Reshaping a nanobody against an NtrC family regulator

An aspartate projects from a helix of the target, an NtrC family transcriptional regulator from Enterobacteriaceae, and places a negative charge beside a patch of hydrophobic side chains. The starting nanobody meets it with two arginines and a tyrosine. Every structure and change in binding described here is computed, not measured.

Target: MGIEELLGEQGYAHLSQLLSGYLNDKQIALINKNMVREFSLHNVVNSLTILNASKTMGHIETIIAEWQHTLGFNFNNNLIISLYIHLSCMIERLVMRNEITHYKNLAEFNEQHGDFIAMVNHSFQRLKILYNVALPIAEIGYIHDIFELRIEDFRW

Starting nanobody: QVQLQESGGGLVQAGGSLRLSCAASGNIDNFKYTGWYRQAPGKEREFVAGIFNDAPEFYADSVKGRFTISRDNAKNTVYLQMNSLKPEDTAVYYCAVRIGFLGLFRSSSRYWGQGTQVTVSS

Folding the sequences together gives this model.
Amino acid sequence: MGIEELLGEQGYAHLSQLLSGYLNDKQIALINKNMVREFSLHNVVNSLTILNASKTMGHIETIIAEWQHTLGFNFNNNLIISLYIHLSCMIERLVMRNEITHYKNLAEFNEQHGDFIAMVNHSFQRLKILYNVALPIAEIGYIHDIFELRIEDFRW
Amino acid sequence: QVQLQESGGGLVQAGGSLRLSCAASGNIDNFKYTGWYRQAPGKEREFVAGIFNDAPEFYADSVKGRFTISRDNAKNTVYLQMNSLKPEDTAVYYCAVRIGFLGLFRSSSRYWGQGTQVTVSS
């Protein structure tokens, strides 16, 4: 069974179909959550050079839970994986003082998405203090791009 | 069509308070995100405060601690309580809503009111 089968949209449905005779929905969801987290950890470990991957992902897990509550829907596996990997790499960039400061249409993004920017800044308040870093609006723009890309797949 | 009408603007002295109201046509429970924005002369429109579903309210740094956003679903109305007003708060204030699950991520899903002028004299 390939990683794409386990972690894609069909993978959760496939897992649920296989296990529904043996496990309840809560148990199946927990297995899926753990599989997504372990796959993400493997990729984060390979991507970070100075930060502890497991600790960094713990902070990000809290942020993802906060955003799911704030936005009022659960994220699919692909969005969660993208967020774990991207945010981990972003935090390391911030710590290394190598933050991204350029974003196409930055002024338009700032004007149009002040609500999203406020949500992200709120959720990163603790990490900005912990690591003594700033979070430029350009970095927030790339987070928004991940949502736009992965939320298209939700088409409901 | 969604229609929004702001009211409650006016002239106030620095240190004073105003309460803005935004009456919505249609059921405000269908609006996943509601917020207030402002535009001062010669400047771009900026986010002031927002309410997301059942999550806590969010505020721009410049107004945090002084402004409070709220909704009254029974009256189909969103409010902005503005305290400790400063001359820098002078602007046209706009109510905005987003509908749908993806509204926060798409600018085209946002509906705007006509605006209400707030002027803070020193």

Numbering runs sequentially along each chain, not by an antibody scheme. Each design is built on the best so far, called the reference. Swapped residues always belong to the binder, and the residues they touch to the target.

The first swap is F58I, in CDR2, where phenylalanine lies against target T70, A118, M119 and H122. In the prediction it seems to help binding, and it becomes the reference. Isoleucine gives up T70, while binder N53 and L104 gain hydrogen bonds to target H69 and H113, so the benefit may come from the loops resettling.

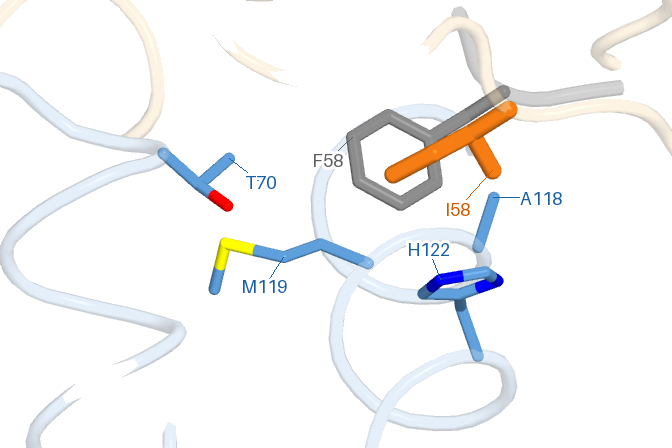
F58I, with the old side chain gray, the new one orange, and target T70, A118, M119 and H122 blue. Here and below, any dashes link polar atoms that lie close in one sampled model; the text follows the consensus of the predictions, so the two can differ.

F52Y adds a hydroxyl to a CDR2 ring resting on target T70 and D115. Against the reference, it likely loses on predicted binding, and heavily. No reliable pose emerges; perhaps the hydroxyl finds neither room nor a partner.

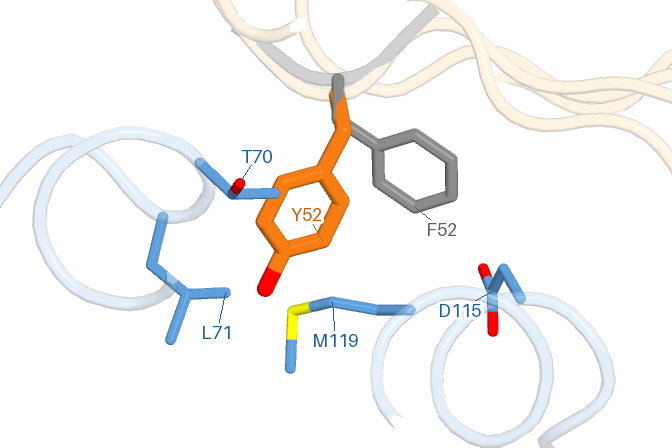
F52Y laid onto the reference pose, near target T70, L71 and D115.

F105W enlarges a CDR3 ring seated among target L71, F116, F147 and I151. This binder is predicted to underperform the reference by far. Its placement is uncertain, but the hydrophobic hollow may be too small for tryptophan.

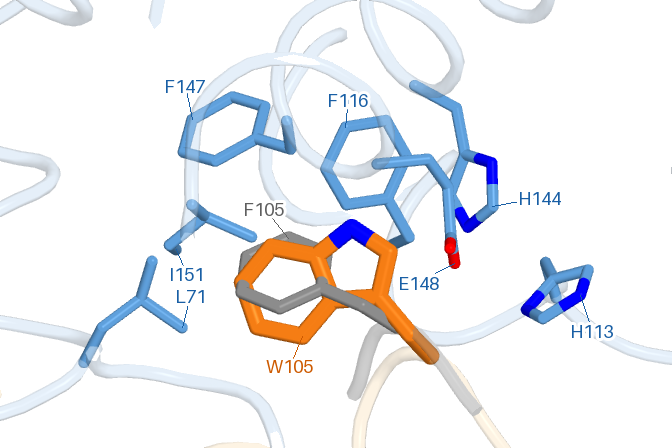
F105W among target L71, F116, F147 and I151.

Y33I/F101Y changes a CDR1 tyrosine that touches target L71 and hydrogen-bonds to its backbone, plus a CDR3 phenylalanine against F73 and W156. The computed outcome is a large loss. Without a trustworthy structure, removing one hydroxyl-bearing ring cannot be separated from introducing another.

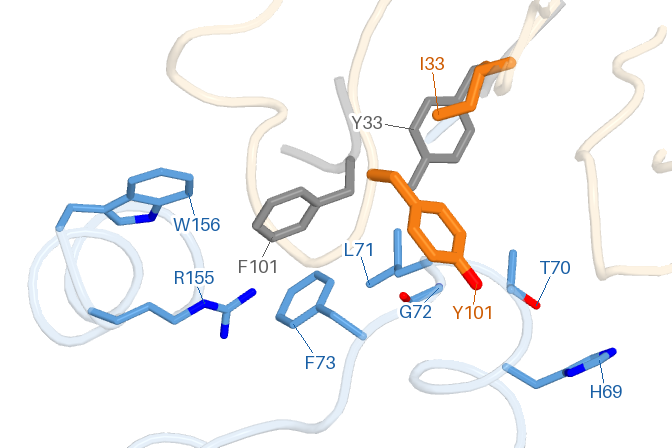
Y33I/F101Y laid onto the reference pose, near target L71, F73 and W156.

F101V alone trims that same neighbor of target F73 and W156. It probably leaves the modelled binder holding more tightly, and is kept. Valine retains F73, and binder L102 now reaches target F154, suggesting that a smaller side chain lets the loop settle differently.

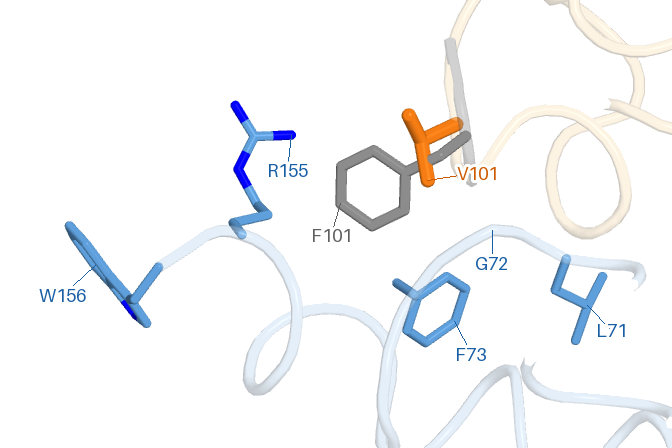
F101V beside target F73 and W156.

F52D/A55R/I58F recasts CDR2, where F52 touches target T70 and D115, A55 touches T70, and I58 meets A118, M119 and H122. Predicted binding trails the reference badly, with no dependable pose. An aspartate near target D115 could be repelled, although any of the swaps may contribute.

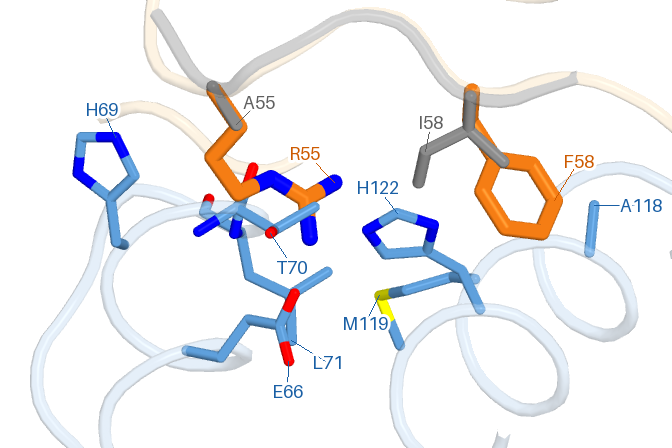
A55R and I58F laid onto the reference pose, near target T70, A118, M119 and H122.

F52Y returns, now alongside binder V101, again altering the ring on target T70 and D115. It seems to hurt computed binding severely. The pose is again unresolved, which strengthens the suspicion that the hydroxyl does not fit.

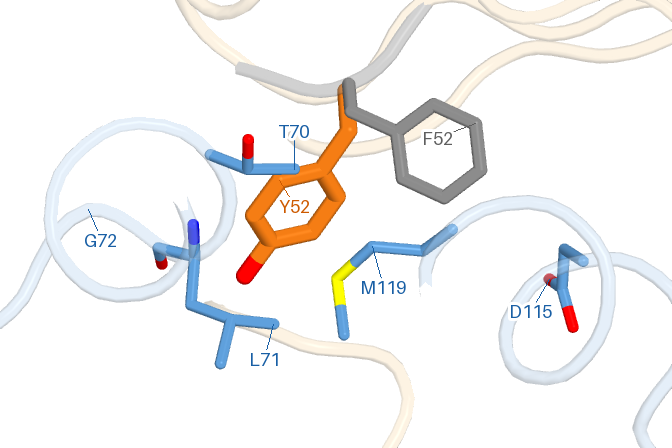
F52Y laid onto the reference pose, near target T70, D115 and M119.

In N53H/A55N/F105L, the old N53 grazes target H69 through G72, A55 touches T70, and F105 contacts L71, F73, F116 and F147. The design likely loses to the reference on predicted binding. H53 makes a backbone hydrogen bond with T70, N55 has no lasting partner, and L105 trades L71 for I151 while its backbone bonds to H144. Leucine may fill the hollow less well, but its effect is not isolated.

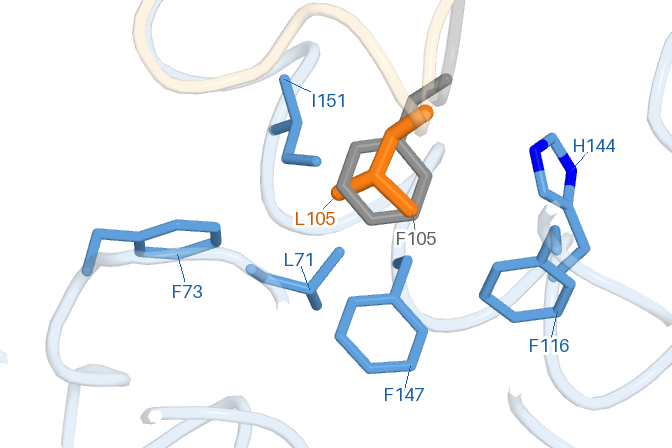
F105L among target L71, F73, F116, F147 and I151.

K32R/L102R replaces a CDR1 lysine without a stable contact and a CDR3 leucine against target F73, I151 and F154. The binder is expected to outperform the reference, and both swaps carry forward. R32 hydrogen-bonds to the backbones of L71 and G72, while R102 forms a salt bridge with E152 and leans on W156. Arginine's reach and multiple hydrogen-bond donors plausibly suit both spots, though neither swap can claim the gain alone.

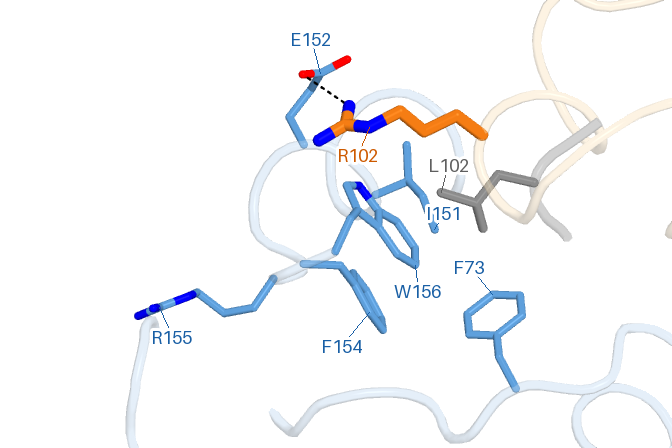
L102R near target I151, E152, F154 and W156.

I58Y/R98A alters an isoleucine on target A118 and M119, and a CDR3 arginine that pairs with D115 and hydrogen-bonds to Q112 and H113. The predicted outcome is a wash, so the reference stands. Y58 adds H122 and A98 falls out of contact. Binder R110 takes up a salt bridge to D115, possibly covering for the missing arginine.

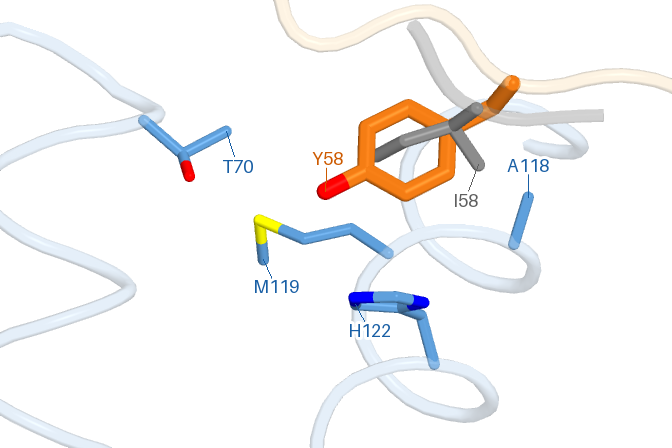
I58Y beside target A118, M119 and H122.

V101I/L104G changes CDR3 residues that share target F73, with valine also touching I151 and W156, and leucine L71. The modelled binder probably holds far less tightly, and cannot be placed with confidence. Glycine removes a hydrophobic side chain and may loosen the loop, though isoleucine could also crowd it.

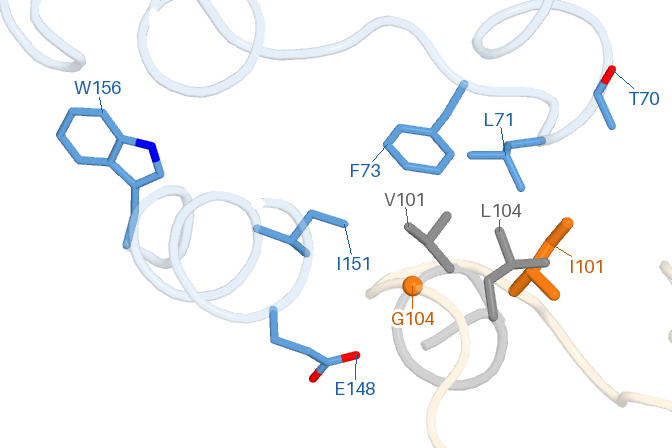
V101I/L104G near target L71, F73, I151 and W156.

A55D/F105W changes the alanine on target T70 and the ring now surrounded by L71, F73, F116, H144, F147 and I151. Computed binding falls far behind the reference, without a credible pose. F105W was already very costly alone, so little can be concluded about A55D.

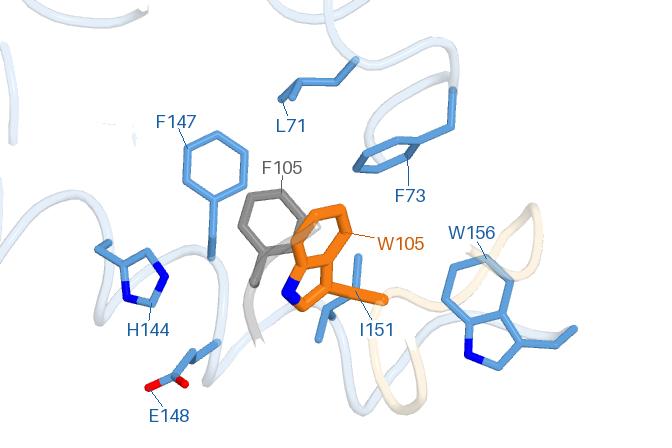
F105W laid onto the reference pose, among target L71, F73, F147 and I151.

P56S/I58Y/S107T replaces a CDR2 proline with no regular partner, the isoleucine on target A118 and M119, and a CDR3 serine that touches Q112 and hydrogen-bonds to H113. The combination seems to help predicted binding and becomes the reference. S56 just brushes T70, T107 keeps Q112, and Y58 spans T70, A118, M119 and H122. Binder Y33 also gains a hydrogen bond to D115, and binder D54 settles against H69 and T70. Broader CDR2 coverage may explain the gain, but no single swap is isolated.

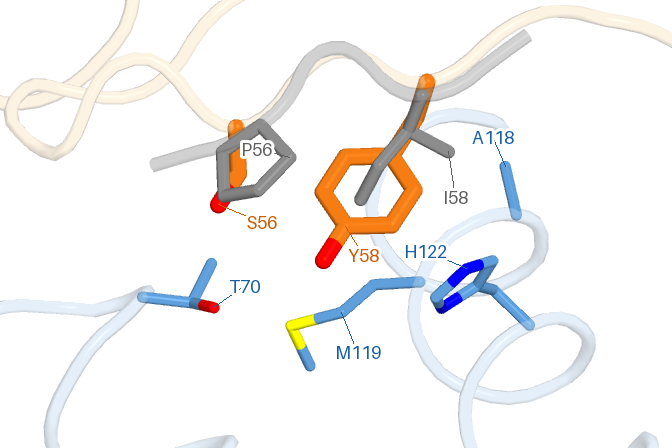
I58Y and P56S near target T70, A118, M119 and H122.

L104W/R110S changes the leucine on target L71 and F73, and a CDR3 arginine bonded to the Q112 backbone. It likely loses on computed binding, by a wide margin. W104 leaves F73 for D115, F116 and M119 while keeping L71, and S110 loses touch. Binder R32 and Y58 also let go of G72 and T70, respectively, hinting that the bulky ring displaces its neighbors, though the missing arginine may matter too.

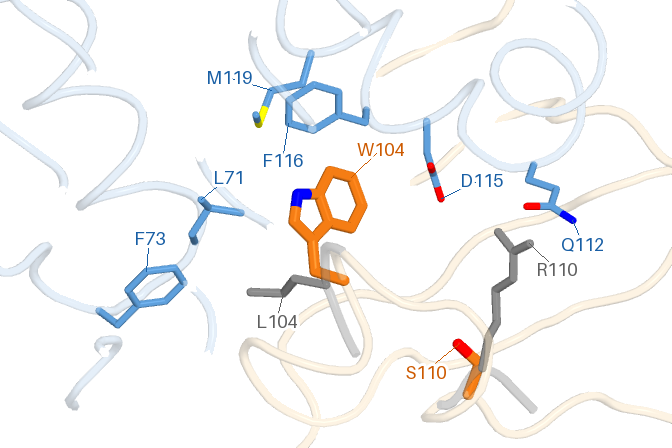
L104W/R110S near target L71, F73, Q112, D115 and F116.

F52Y/D54N/G100T alters the ring on target T70 and L71, an aspartate that touches T70 and hydrogen-bonds to H69, and a CDR3 glycine with no persistent contact. The binder is predicted to underperform the reference greatly, and its pose is undetermined. F52Y could account for this, given its showing alone.

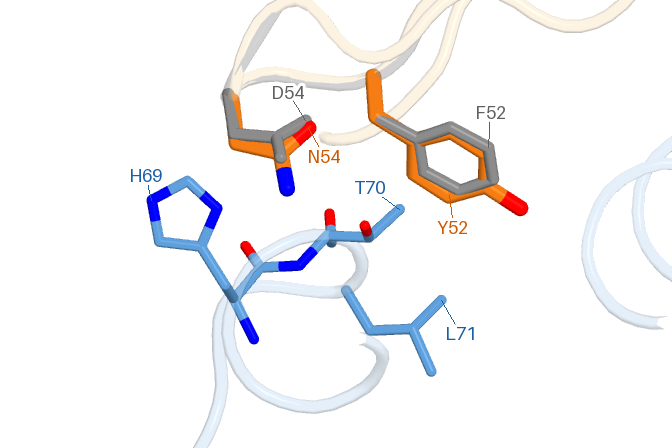
F52Y and D54N laid onto the reference pose, near target H69, T70 and L71.

D54L/Y59F/T107N replaces that same aspartate, a CDR2 tyrosine skimming target A118, and the threonine on Q112. The computed outcome is a draw, and the swaps are not kept. L54 and F59 make no stable contact, while N107 hydrogen-bonds to H113. Binder Y33 loses its bond to D115 as binder Y37 gains bonds to the G114 and D115 backbones, so the changes may cancel.

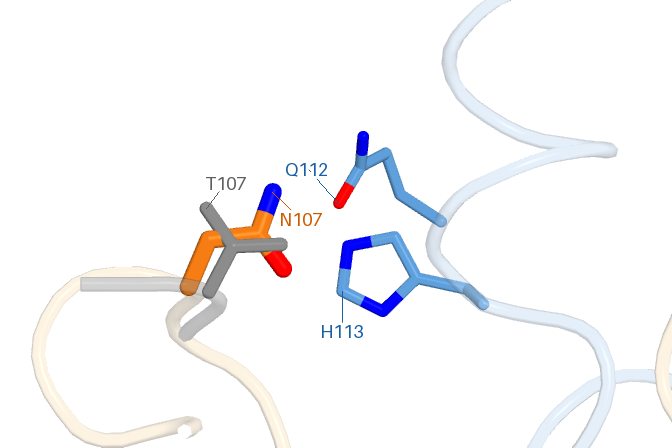
T107N beside target Q112 and H113.

The best design overall carries K32R/P56S/F58Y/F101V/L102R/S107T. It is predicted to bind far better than the starting nanobody, with a confidently modelled interface.

Final nanobody: QVQLQESGGGLVQAGGSLRLSCAASGNIDNFRYTGWYRQAPGKEREFVAGIFNDASEYYADSVKGRFTISRDNAKNTVYLQMNSLKPEDTAVYYCAVRIGVRGLFRTSSRYWGQGTQVTVSS

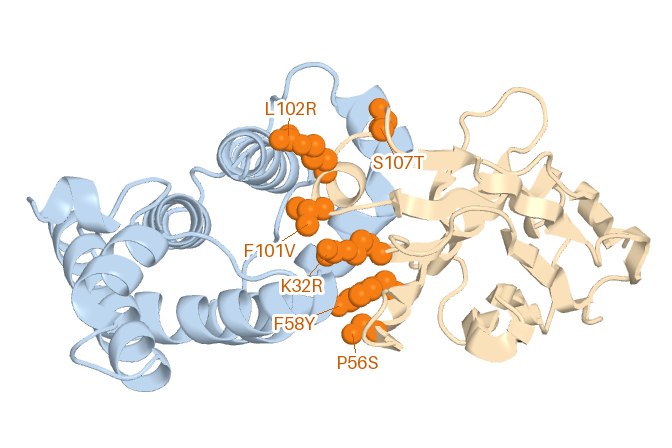
The final complex, with the target pale blue, the binder pale orange, and side chains that differ from the start as orange spheres.

The predictions favor a closely fitted hydrophobic center: binder F105 among target L71, F73, F116, F147 and I151, binder L104 on L71 and F73, and binder F52 on T70 and L71. At binder position 101, valine is preferred to phenylalanine, while position 58 accepts isoleucine or tyrosine against target A118 and M119.

Around that center, they favor polar partners: binder R32 for the backbone of target L71 and G72, binder R102 and R106 for E152, and binder Y33, Y37 and a CDR3 arginine for D115, the helix aspartate. They argue most clearly against tyrosine at binder position 52 and tryptophan at 105. Glycine or tryptophan at 104 and aspartate at 52 also look best avoided, although each appears only in combination with other swaps.